The target is the bacterial NADH-FMN oxidoreductase RutF, of the flavin reductase (DIM6/NTAB) family.

Target sequence: MKSFNEVDVKSLNFNVFSLFDDRWLLLTAGQFSNKAFNTMTISWGSMGIMWNRPFAQVVVRPTRFTFQFMNRFDYFTLCAFPEAYRPALSLLGTKSGRDGDKIAEAGLTPFPLPEEKSVAFEEADLIVVCKKIYQDDFHPENFLDPAIEDNYAQNDYHRIYFGEVVRVLKKKNRSFTPFDFAQGRPSTTLREREYGC

Starting minibinder sequence: MSEEFKKFLKEFYESLENEPVLDAFIIFLVYLNWNPKDFTKEILIEAFEGLIEKAKEEKDYEALKNIELQMKDQFKKHEEAQQ

The predicted pose of the binder on its target:
């Protein structure tokens, strides 16, 4: 982890809605040994404080390969990436793990987090390491807005996972300032030519 | 049939005999994820039938539902790959 600094979770400063819905994340569960891990792109989830513990909450459909890995292993990671990796996240969001080494095709380099028996990616600029502390399934009778059922025509309701945030790793030096998503323009408009690495 | 695939099949079916169905399912999914082209349709059917039978034997009806959902998805993907 030479390219990352461990930081306090309360030092993070981002728009959580944009992190999930605009940037997206890779959800990864499993162990590096024997390639016994799986990853998928997600845009649904939350972060906050519950039970006096910082958490990340994610959901996974039972039809995803990652579902079995989320259930079998105690830890999962959420990885966020610079804008340049958006095509990689799109590729991983449209391909199942059934198509060979989709991670290498996406240009990503997995590495182990041995203490948490989990996997992250070297190209990430933020890694959130979670230990599962609660899981549940949606009860369809509890959808107070009936339009939510439109997501579940195949009765494939997501499982809910709460993971306590046990480590946060941020990428060390970066070569340019991130874009301002709220305005849809780079914050360094005068220096557009300098965004290359 | 490669030696690596023969080794996987041995490990998978030993796990179906000796371990909970979810452990066997992970072994199966790990290999399938990295080596989808090693499976004929016949081998996929046999593997999924073994998982289904084991889930029923354990009365793990959640696992049974999830195995059946994955089976439908994998047969669709296998047919598409043959075209």

Every structure and binding outcome here comes from computation, not experiment.

Problem: The starting design is the incumbent, the best so far. What do Glu62Asp and Asn66Tyr do in its helix 4?

Solution: The candidate is predicted to bind worse. In the incumbent, Glu62 forms a salt bridge with target Arg159, and Asn66 rests against target Phe67. The candidate cannot be placed reliably, but aspartate may be too short or tyrosine too bulky.

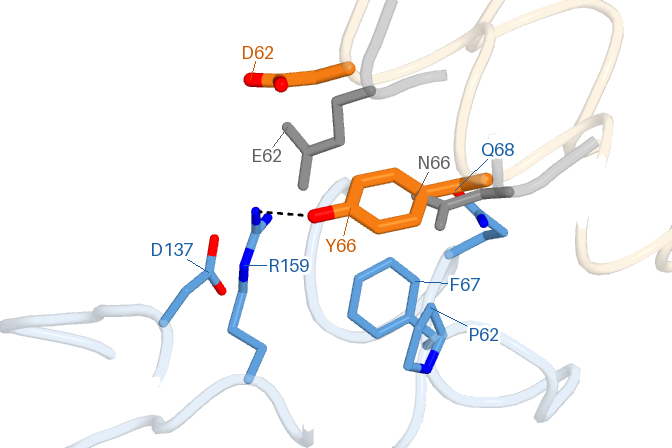
Glu62Asp and Asn66Tyr near target Phe67 and Arg159, with old side chains gray, new ones orange and target residues blue. Only one of the repeated predictions is pictured each time, with dashes for its possible hydrogen bonds; the text follows the consensus of the predictions, so the two can differ.

Problem: How do Val30Thr and Trp34Pro fare in binder helix 2?

Solution: Predicted binding is far worse, with no dependable pose. Binder Val30 had touched target Ala36 and Phe69, while Trp34 lay against target Lys35 and Asp101, hydrogen-bonding to the Lys35 backbone. Proline cannot donate that bond and may distort the helix.

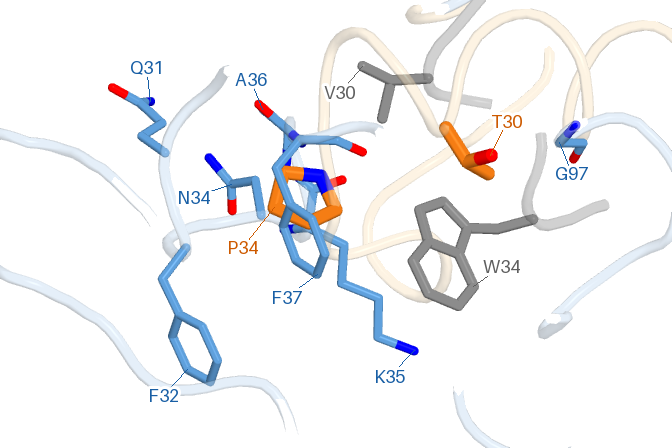
Val30Thr and Trp34Pro overlaid on the incumbent's pose, near target Lys35 and Ala36.

Problem: What if helix 2 takes Leu29Arg and Asn33Asp?

Solution: This pair is predicted to bind far worse. The incumbent's Leu29 nestles among target Phe65, Gln68 and Phe69, and its Asn33 meets target Phe65 and Gly100. The new arrangement is uncertain, but charges probably suit this aromatic patch poorly.

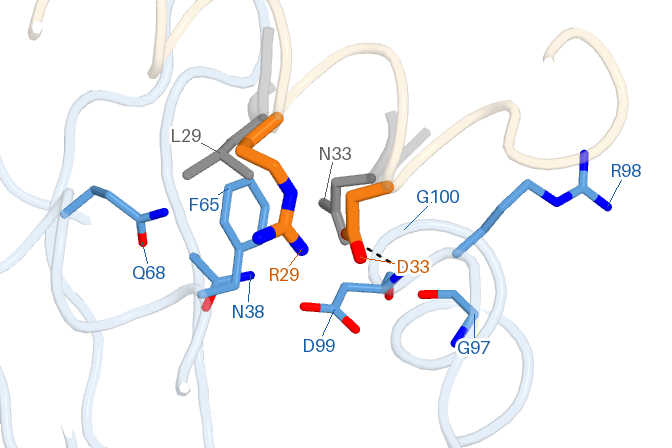
Leu29Arg and Asn33Asp near target Phe65, Gln68 and Gly100.

Problem: What comes of Asp23Leu and Phe25Leu, earlier in that helix?

Solution: The prediction is far worse binding, without a trustworthy placement. Leucine cannot reproduce binder Asp23's salt bridge to target Arg72, and it may cover target Gln68 less well than binder Phe25 does.

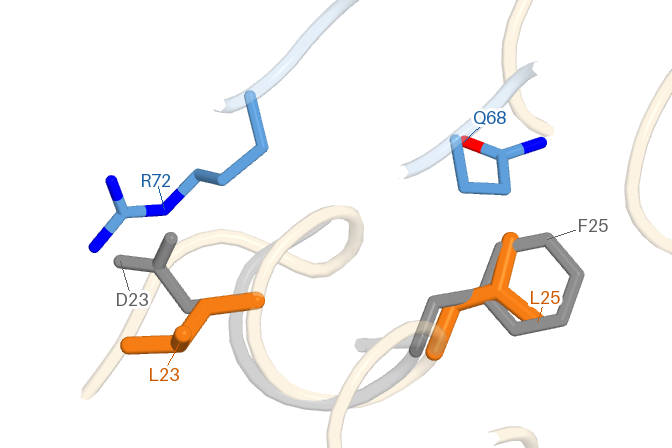
Asp23Leu and Phe25Leu overlaid on the incumbent's pose, beside target Gln68 and Arg72.

Problem: How does the binder respond to Asn33Gln in helix 2 and Lys77Glu in helix 4?

Solution: It is predicted to bind far better and becomes the incumbent. Binder residue 33 stays against target Phe65 but trades a backbone hydrogen bond with Gly100 for bonds to the target's Asn38 and Phe37 backbone. Binder Lys77 had put a positive charge beside target Arg98; Glu77 only grazes that arginine and target Ser96. Glutamine's longer reach, relieved repulsion or both could explain the gain.

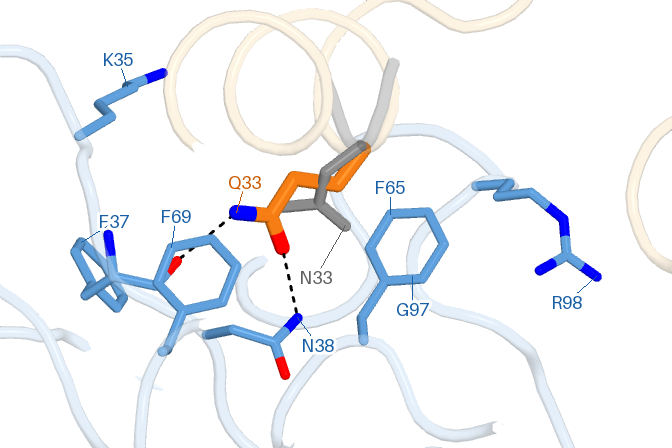
Asn33Gln among target Phe37, Asn38 and Phe65.

Problem: What follows from Pro36Ser in a binder loop and Gln70Tyr in helix 4?

Solution: Binding is predicted to be far worse. Ser36 replaces proline's packing against target Arg98 with a hydrogen bond to its backbone. Binder residue 70 leaves target Phe65 for Thr63, Arg64 and Gln68, bonding to the Arg64 backbone. Meanwhile binder Asn66 loses target Phe67, suggesting that the large ring may disturb the helix's seating.

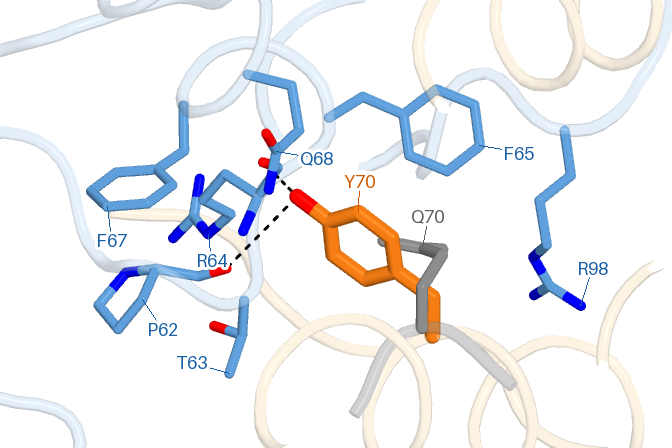
Gln70Tyr near target Thr63, Arg64, Phe65 and Gln68.

Problem: Where does Pro36Val in the loop, with Glu62Arg in helix 4, leave the design?

Solution: It is predicted to bind worse. Valine keeps the contact with target Arg98, but arginine turns the salt bridge with target Arg159 into a meeting of positive charges, a plausible cause.

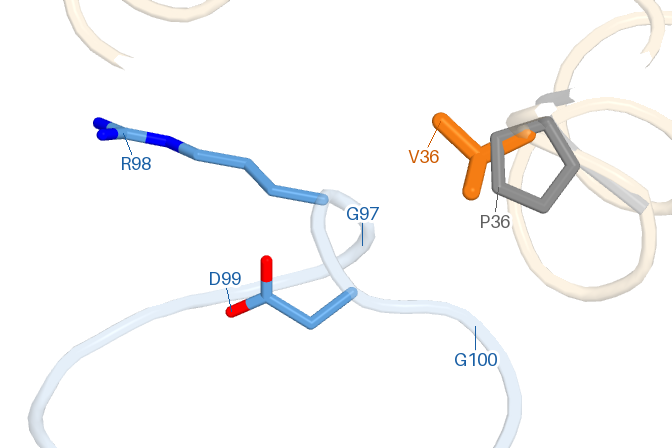
Pro36Val beside target Arg98.

Problem: What about Trp34Glu in helix 2 and Gln74Phe in helix 4?

Solution: Far worse binding is predicted. Binder Trp34's hydrogen bond and packing along target Lys35, Phe37 and Asp101 give way to a negative charge near Asp101, which probably repels it. Binder residue 74 still touches target Arg98, and a new contact between binder Leu22 and target Arg72 does not compensate.

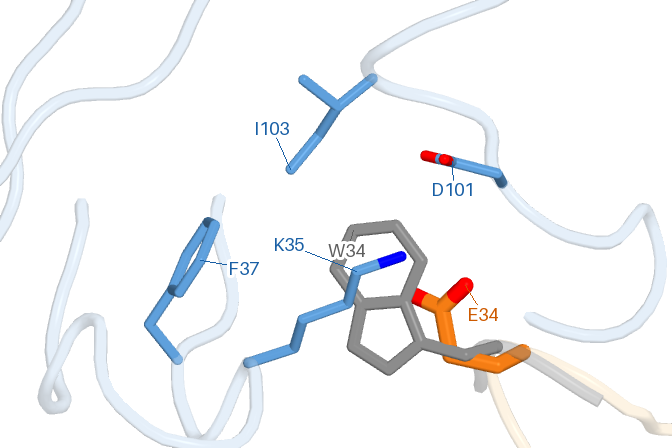
Trp34Glu near target Lys35, Phe37 and Asp101.

Problem: How do the aromatic mutations Leu29Phe in helix 2 and Glu77Tyr in helix 4 perform?

Solution: The candidate is predicted to bind far worse. Binder Phe29 retains target Phe65 but loses Gln68 and Phe69, so leucine's shape may matter as much as its hydrophobicity. Binder Tyr77 settles against target Arg98, while binder Glu62 now lies near the similarly charged target Asp137.

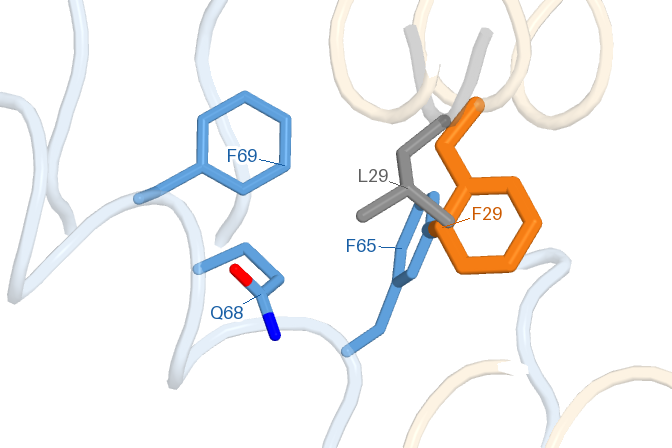
Leu29Phe beside target Phe65, Gln68 and Phe69.

Problem: What happens with Phe25Met in helix 2 and Glu62Tyr in helix 4?

Solution: Predicted binding gets worse. Methionine preserves the contact with target Gln68. Tyrosine lies against target Phe67, Asp137 and Arg159, hydrogen-bonding to the charged pair, and binder Asp73 reaches target Thr63. These additions may not repay the loss of the Arg159 salt bridge and the phenylalanine ring.

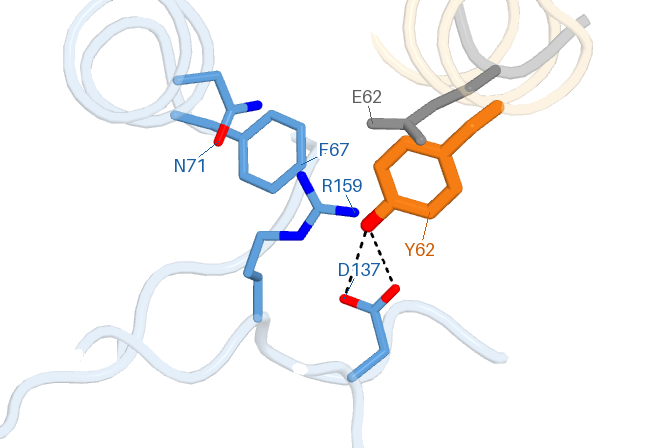
Glu62Tyr among target Phe67, Asp137 and Arg159.

Problem: What if helix 2 takes Val30Ser and helix 4 takes Asp73Ile?

Solution: This candidate is predicted to bind better and replaces the incumbent. Binder Ser30 keeps target Ala36 but gives up Phe69. Binder Ile73 rests on target Thr63, where aspartate had no lasting partner. Nonpolar contact with threonine's methyl group may help, though neither mutation is tested alone.

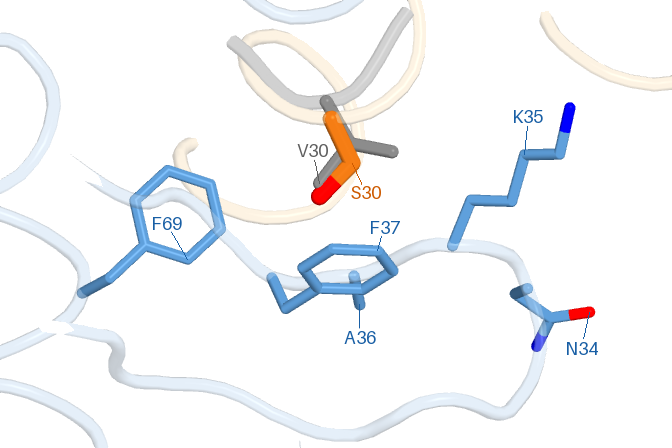
Val30Ser near target Ala36 and Phe69.

Problem: How do the polar mutations Phe25Gln and Ile26Glu fare in helix 2?

Solution: The design is predicted to bind worse. Binder Gln25 still meets target Gln68. Binder Ile26 had spanned target Gln68, Phe69, Arg72 and Phe73; glutamate keeps Phe73 and forms a salt bridge with Arg72. That bridge may be worth less than the hydrophobic coverage surrendered.

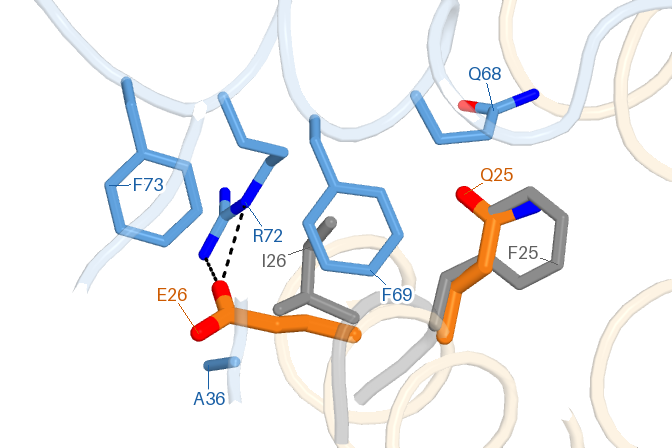
Phe25Gln and Ile26Glu near target Gln68, Phe69, Arg72 and Phe73.

Problem: What is the effect of Gln33Arg in helix 2 with Asn66Thr in helix 4?

Solution: The prediction is far worse binding. Binder Arg33 touches target Asn38 and Phe65, but loses glutamine's hydrogen bonds and approaches the positive target Lys102. These costs seem to outweigh anything offered by binder Thr66, which keeps target Phe67 and adds a hydrogen bond to Gln68.

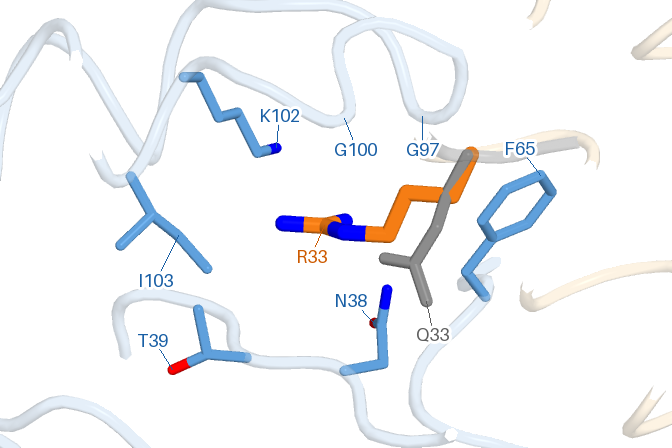
Gln33Arg near target Asn38, Phe65 and Lys102.

Problem: What do Leu69Asn and Ile73Tyr do in helix 4?

Solution: They make predicted binding far worse. Binder residue 69 lets go of target Pro62 and Thr63, while Tyr73 leaves Thr63 and merely brushes target Ser96 and Gly97. Lost nonpolar packing is a likely reason, despite a new hydrogen bond from binder Gln74 to target Arg98.

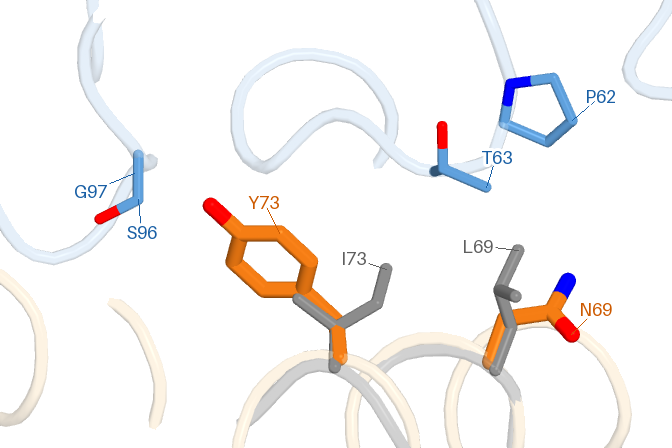
Leu69Asn and Ile73Tyr with target Pro62, Thr63, Ser96 and Gly97.

Problem: What comes of Ile67Val and Leu69Ile in the same helix?

Solution: Better binding is predicted, and both mutations carry forward. Binder Ile69 touches target Pro62 and Thr63 as leucine did, and residue 67 has no persistent target partner before or after. The contacts do not explain the gain.

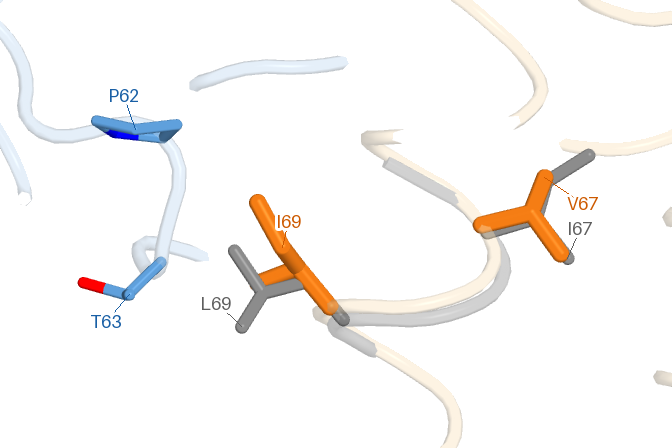
Ile67Val and Leu69Ile with target Pro62 and Thr63.

Problem: How does the binder respond to Ala63Asn and Phe75Ile, also in helix 4?

Solution: It is predicted to bind better and becomes the incumbent. Neither position consistently touches the target in either design, so the effect may be indirect.

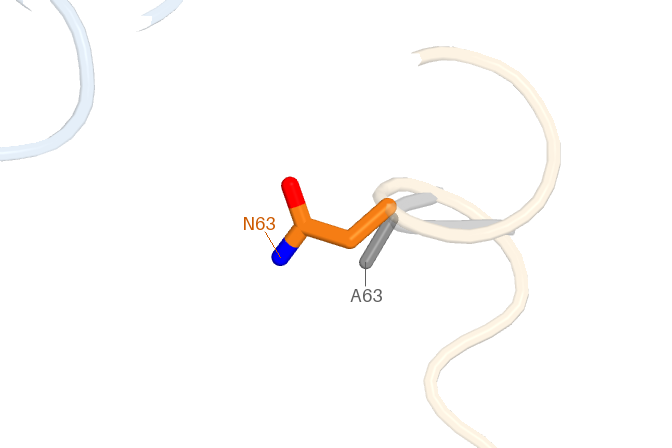
Ala63Asn, with no target residue near enough to draw.

That candidate is the overall best, predicted to bind far better than the start, with a confidently modelled interface. It carries Val30Ser, Asn33Gln, Ala63Asn, Ile67Val, Leu69Ile, Asp73Ile, Phe75Ile and Lys77Glu.

Final sequence: MSEEFKKFLKEFYESLENEPVLDAFIIFLSYLQWNPKDFTKEILIEAFEGLIEKAKEEKDYENLKNVEIQMKIQIKEHEEAQQ

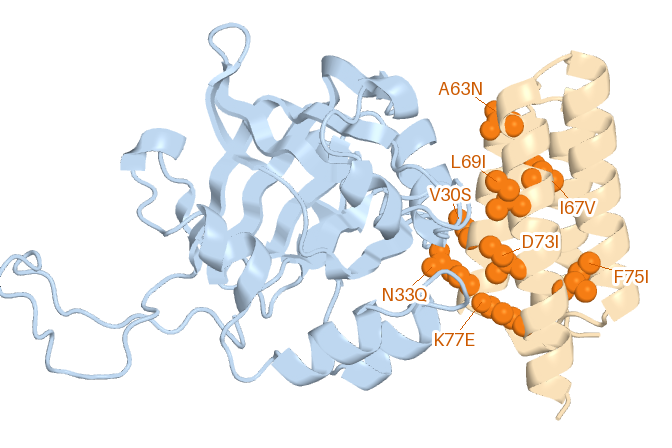
The final complex, with the target pale blue, the binder pale orange and side chains that differ from the start as orange spheres.

Because mutations come in pairs, preferences at single positions are inferences. On binder helix 2, the predictions favor hydrophobic Phe25, Ile26 and Leu29 over the target's Phe65, Gln68, Phe69 and Phe73, with acidic Asp23 facing target Arg72. They also favor a small residue at 30 beside target Ala36, neutral Gln33 bonding to target Phe37 and Asn38, and Trp34 supplying a broad ring and a hydrogen bond at target Lys35. In the binder's loop, Pro36 rests against target Arg98.

On helix 4, they favor Glu62 paired with target Arg159, Asn66 against target Phe67, and branched nonpolar residues at 69 and 73 on target Thr63, whose backbone bonds to binder Gln70. They disfavor positive charges near target Arg98, Lys102 or Arg159, negative charge near target Asp101, and, in the binder, charges at 26, 29 or 33, proline at 34, and aromatic rings at 29, 70 or 73.